Sequence changes in a minibinder for barstar

The target is barstar (barnase inhibitor) from an unclassified Microbulbifer.

Target sequence: MGLEPSLHGASLRLQMRTLVHNKSMSKFIVDCTNIKSEEEFWDKYLSSVDTVEGDLFGRNLDALWDALHAGGPGAPIEGTKLISVRNSDSLKSFREGLFYDHLKQISYDLRSDPGSLLSFRVL

Starting binder sequence: MKLTDKQWEQITEMGFKELSILYDVGELTDEVVDSIVDDYSKDWGGDKKELKEYWDLMKAIVEKRKAA

All structures and binding outcomes here come from computation, not measurement.

1. What does Ile36Asp mean for binding? Ile36, in the binder's second helix, rests against target Arg121. Result: Predicted binding is enhanced, and this variant becomes the running best. Asp36 forms salt bridges with target Arg111 and Arg121. An acid probably suits these two positive charges better than a hydrocarbon does, even though binder Glu18 and Asp39 each give up an arginine salt bridge.

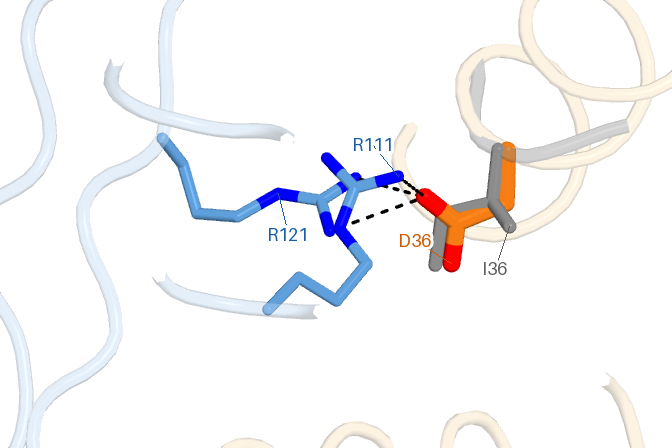
Ile36Asp beside target Arg111 and Arg121, with the old binder laid onto the new pose, the old side chain gray, the new one orange and target residues blue. The close-ups each come from a single predicted structure, whose polar contacts are dashed; the discussion ignores those that don't recur across predictions.

2. Does Leu22Ile damage binding? Leu22, in the first helix, sits against target Leu82. Result: It does; predicted binding suffers, so leucine stays. Ile22 contacts target Arg121 instead. Branching nearer the backbone may keep it from reaching its hydrophobic partner.

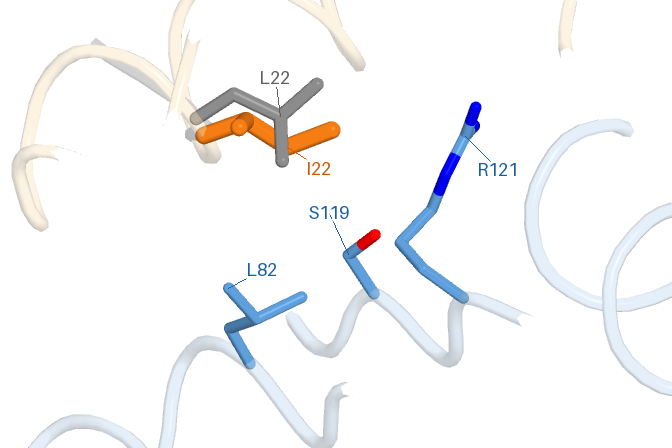
Leu22Ile with target Leu82, Ser119 and Arg121.

3. Does a variant with Lys17Arg and Glu27Tyr gain or lose affinity? Lys17, in the first helix, hydrogen bonds to the backbone of target Asp113 and Ser116. Binder Glu27, in the following loop, lies against target Lys27 and Leu82 and forms salt bridges with Lys27 and Arg86. Result: It loses a great deal of predicted affinity and is dropped. No reliable bound arrangement emerges. Removing the loop's negative charge is a plausible cause, though Arg17 may contribute.

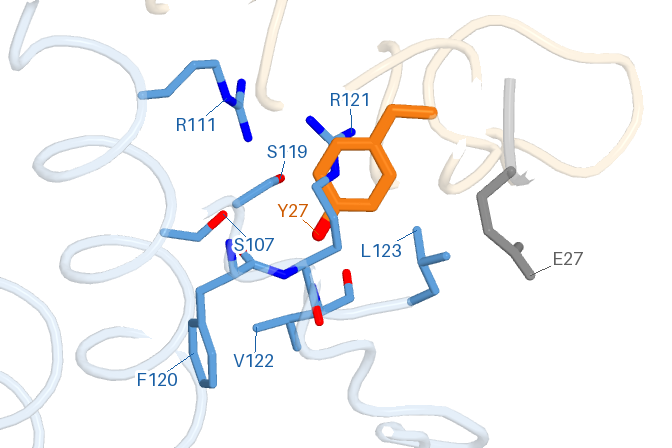
Glu27Tyr, laid onto the earlier design's pose, with target residues including Arg111, Ser119 and Arg121.

4. How would you describe the impact of Asp24Ser? Asp24, in the first helix, has no consistent contact with the target. Result: Negligible, by prediction, and the running best stands. Ser24 only grazes target Lys81, so this position seems to contribute little.

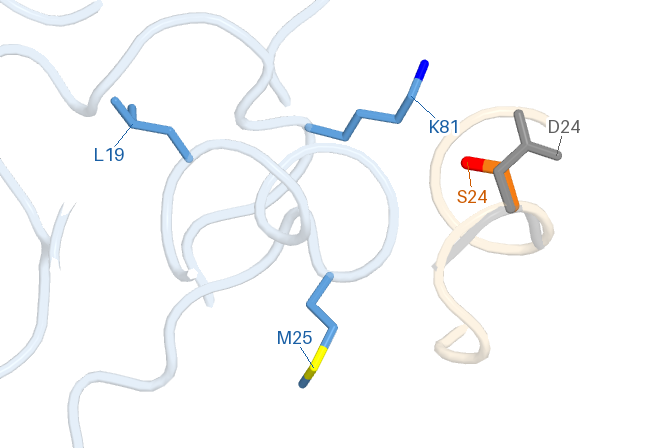
Asp24Ser near target Leu19, Met25 and Lys81.

5. Would adopting Tyr40Val and Glu50Val improve our binder? Tyr40, in the second helix, leans on target Tyr108, while Glu50, in the third, makes no lasting contact. Result: No, it is a predicted setback and is not kept. Neither valine engages the target. Losing the Tyr108 contact with nothing in its place may be the cost, but an effect of Val50 cannot be excluded.

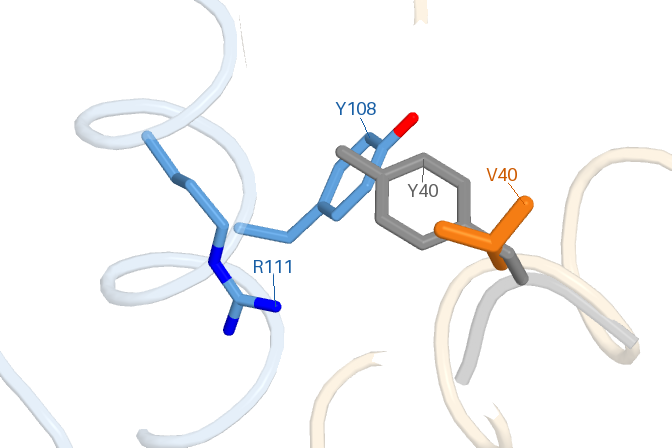
Tyr40Val with target Tyr108 and Arg111.

6. What is the binding consequence of Asp43Glu? Asp43, in the second helix, touches target Tyr108 and hydrogen bonds to it. Result: Predicted binding is essentially unaltered, and aspartate stays. The longer Glu43 holds no stable contact, which suggests that the original hydrogen bond is dispensable.

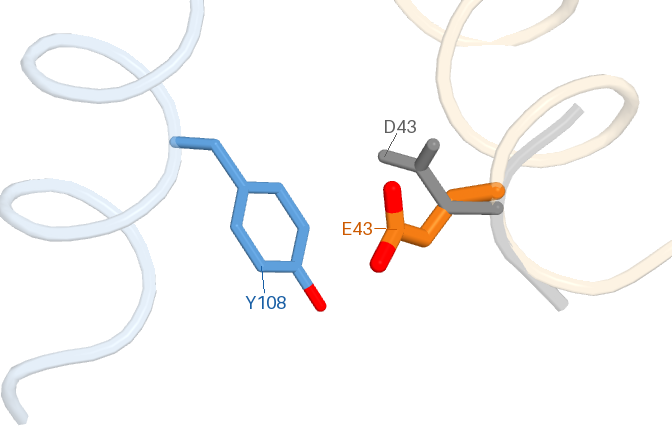
Asp43Glu beside target Tyr108.

7. Do Asp24Asn and Glu27Ser harm binding? Binder Asp24 has no regular partner, while Glu27 pairs with target Lys27 and Arg86 and touches Leu82. Result: They do; predicted binding suffers badly, and both are discarded. Asn24 remains unengaged, and Ser27 manages only a hydrogen bond to target Lys27. The binder shifts, and its Val25 loses a backbone hydrogen bond to that lysine. Since position 24 tolerates serine, the lost salt bridges are the likelier cause.

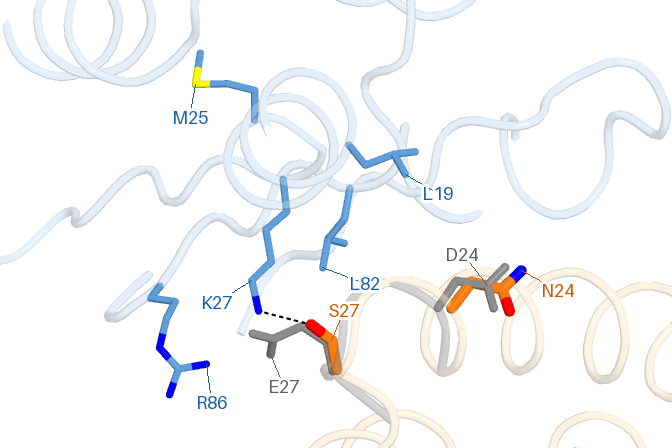
Glu27Ser and Asp24Asn with target residues including Lys27, Leu82 and Arg86.

8. Do Gln10Arg and Met14Glu raise or lower affinity? Both sit in the first helix, where Gln10 has no persistent contact in the running best and Met14 rests on target Ser112. Result: The variant gains predicted affinity and becomes the running best. Arg10 hydrogen bonds to Ser112, and Glu14 lies against both Ser112 and target Arg111. Arginine's reach and an acid near a positive patch could each help, but their shares cannot be separated.

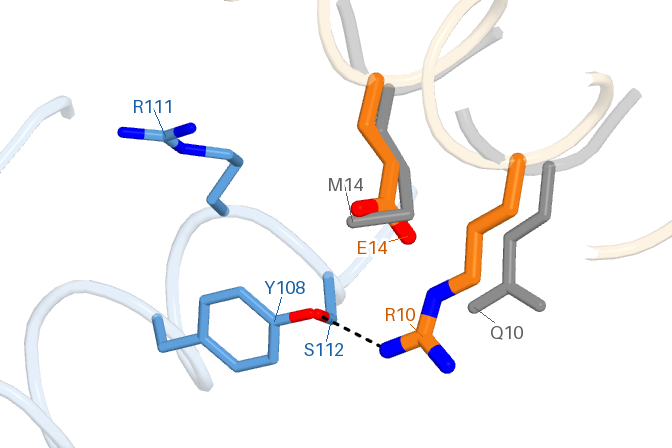
Met14Glu and Gln10Arg with target Tyr108, Arg111 and Ser112.

9. What impact do Val25Phe and Glu27Asp have? Val25, at the end of the first helix, nestles among target Ser26, Lys27, Lys81 and Leu82, with a backbone hydrogen bond to Lys27. Binder Glu27 bridges target Lys27 and Arg86. Result: Strongly negative, the prediction says, so neither is kept. The binder finds no convincing placement. Phenylalanine may be too bulky, aspartate may be too short despite keeping the charge, or both.

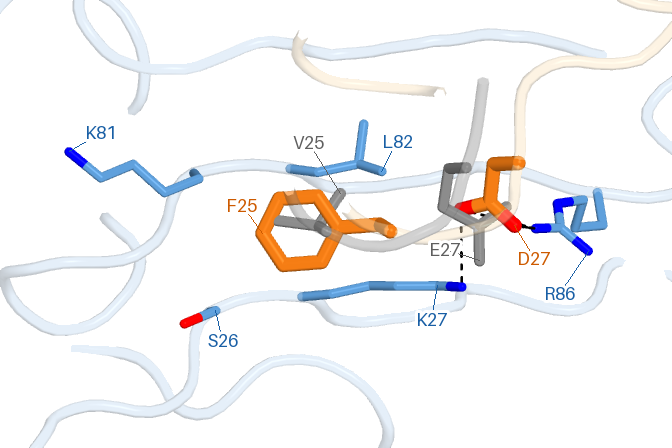
Val25Phe and Glu27Asp with target Ser26, Lys27, Lys81, Leu82 and Arg86.

10. Would switching to Leu22Trp and Ser35Trp be an improvement? Leu22 now contacts target Leu82 and Arg121. Ser35, in the second helix, just brushes target Lys104, Arg121, Val122 and Leu123. Result: No, it is a large predicted setback, and the running best stands. Both tryptophans reach Leu123, and Trp22 retains the old partners. However, binder Arg10 loses its hydrogen bond to target Ser112, and binder Val32 loses its backbone bond to Arg121. The large rings may disturb the wider fit.

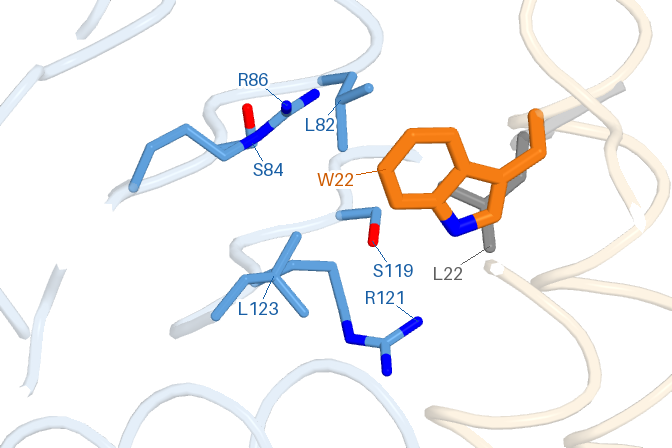
Leu22Trp with target residues including Leu82, Arg121 and Leu123.

11. What does Glu27Ala alone do to binding? The binder's loop glutamate lies against target Leu82 and pairs with Lys27 and Arg86. Result: Predicted binding is sharply reduced, so glutamate stays. The complex has no dependable modelled arrangement. This single change isolates Glu27 and suggests that its long, charged side chain anchors the loop.

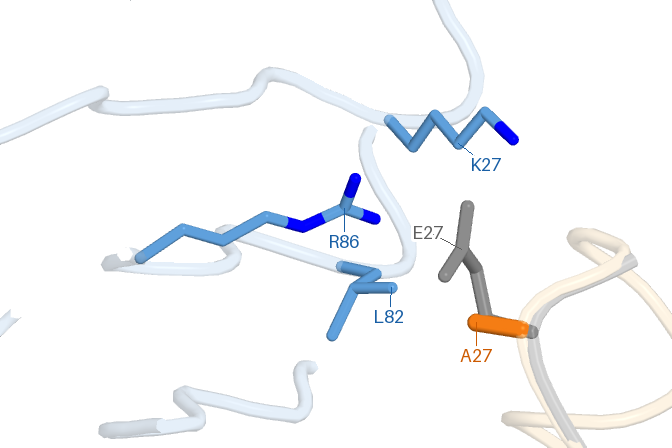
Glu27Ala, laid onto the earlier design's pose, with target Lys27, Leu82 and Arg86.

12. Is binding damaged by Ile21Val and Asp36Thr? Ile21, in the first helix, touches target Lys81, and Asp36 bridges target Arg111 and Arg121. Result: It is; predicted binding falls steeply, and the pair is rejected. Val21 still meets Lys81, but Thr36 offers only a hydrogen bond to Arg121. The missing charge is the likelier explanation, given the earlier gain from Asp36, though the smaller valine may also matter.

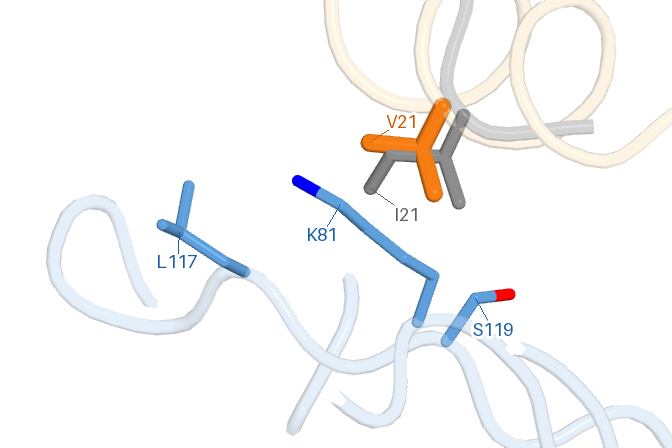
Ile21Val with target Lys81, Leu117 and Ser119.

13. Is affinity gained or lost with Glu18Asp and Asp36Trp? Glu18, in the first helix, rests on target Arg111, hydrogen bonds to Ser119 and forms a salt bridge with Arg121. Binder Asp36 pairs with both arginines. Result: Much of the predicted affinity is lost, and neither change survives. No trustworthy complex is modelled. Shortening one acid and replacing the other with a large neutral ring probably leaves the arginines poorly matched.

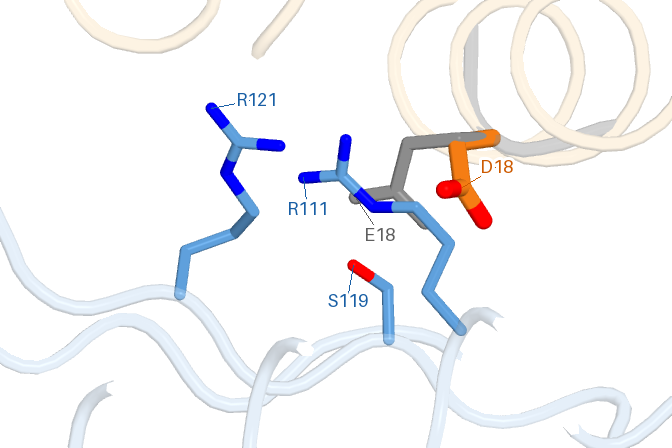
Glu18Asp, laid onto the earlier design's pose, with target Arg111, Ser119 and Arg121.

14. How does Tyr40Asp affect binding? In the running best, Tyr40 only skims target Tyr108 and Arg111. Result: Negligibly, by prediction, and tyrosine stays. Asp40 hydrogen bonds to Tyr108 and forms a salt bridge with Arg111, while binder Glu18 and Leu22 lose their packing against target Arg111 and Arg121, respectively. The gains and losses may cancel, and the aromatic ring appears replaceable.

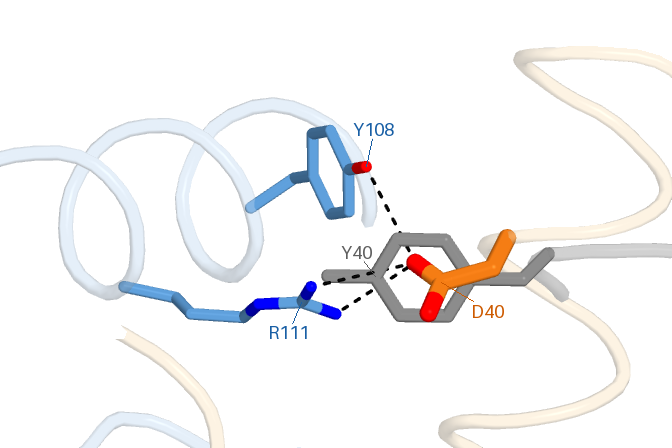
Tyr40Asp with target Tyr108 and Arg111.

15. Would Ser35Asp and Asp39Thr improve on the running best? In the second helix, Ser35 lightly touches target Lys104 and Arg121 through Leu123, while Asp39 forms a salt bridge with Lys104. Result: Yes, this is a predicted improvement, and both changes are carried forward. Asp35 bridges Lys104 and Arg121 and lies against Leu123, while Thr39 hardly reaches Lys104. Binder Glu31 and Val32 also settle against Leu123. Moving the acid one helical turn probably lets it serve two positive partners, although neither change is tested alone.

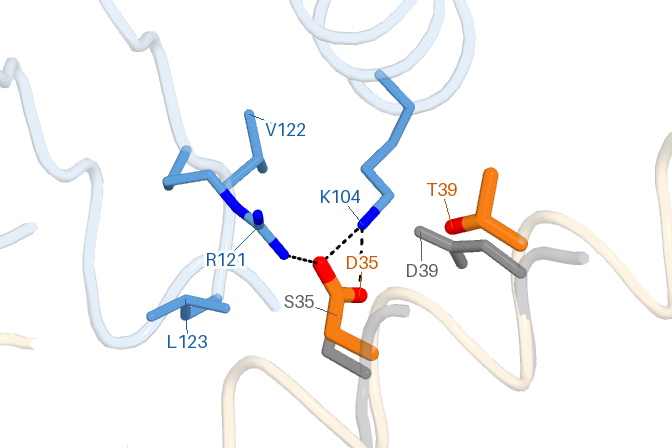
Ser35Asp and Asp39Thr with target Lys104, Arg121, Val122 and Leu123.

16. What follows for binding from Val25Gln and Glu27Met? Binder Val25 contacts target Lys27, Lys81 and Leu82, and binder Glu27 pairs with target Lys27 and Arg86. Result: Predicted binding is greatly reduced, and the running best stands. No credible bound position is found. Methionine has length but no charge, which fits the earlier losses at position 27, and polar glutamine may be a poor neighbour for Leu82.

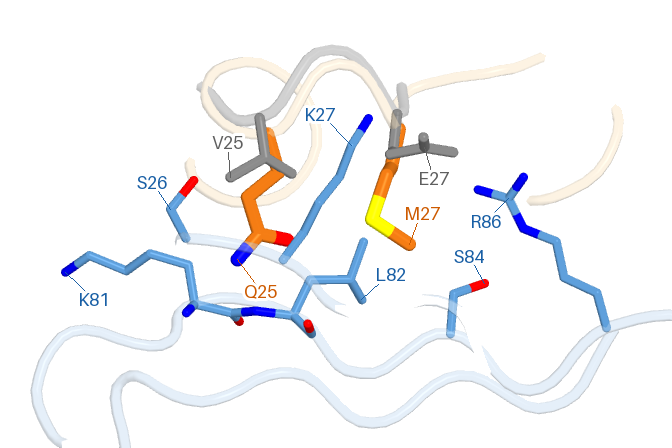
Val25Gln and Glu27Met, laid onto the earlier design's pose, with target residues including Lys27, Lys81, Leu82 and Arg86.

The overall best is variant 15, carrying Gln10Arg, Met14Glu, Ser35Asp, Ile36Asp and Asp39Thr. It is predicted to bind far better than the starting design, with a confidently modelled interface.

Final binder sequence: MKLTDKQWERITEEGFKELSILYDVGELTDEVVDDDVDTYSKDWGGDKKELKEYWDLMKAIVEKRKAA

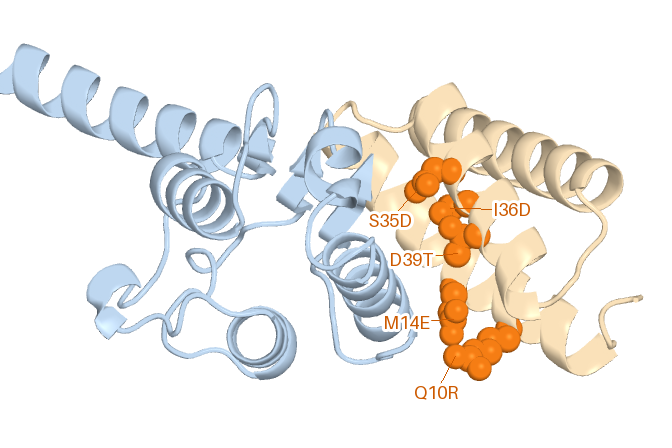
The final complex, with the target pale blue, the binder pale orange and side chains that differ from the start shown as orange spheres.

The predictions favor a binder that meets this target's positive charges with well-placed acids. Binder Glu27 pairs with target Lys27 and Arg86, and every variant replacing it fares far worse. Binder Asp36, Asp35 and Glu18 all meet target Arg121, with Asp36 also bridging Arg111 and Asp35 bridging Lys104. Along the first helix, Arg10 and Glu14 are favored as a pair near target Ser112 and Arg111, while Lys17 bonds to the target's backbone.

Around these charges, the predictions favor moderately sized hydrophobic residues: binder Ile21, Leu22 and Val25 across target Lys81, Leu82 and Leu117, and binder Val32 against target Leu123. Binder positions 24, 40 and 43 each tolerate a polar replacement without gaining from it. The models argue against neutralizing Glu27 or Asp36 and against isoleucine at 22. Evidence from paired changes also cautions against shortening Glu18 or Glu27, or placing large rings at 22, 25, 35 or 36.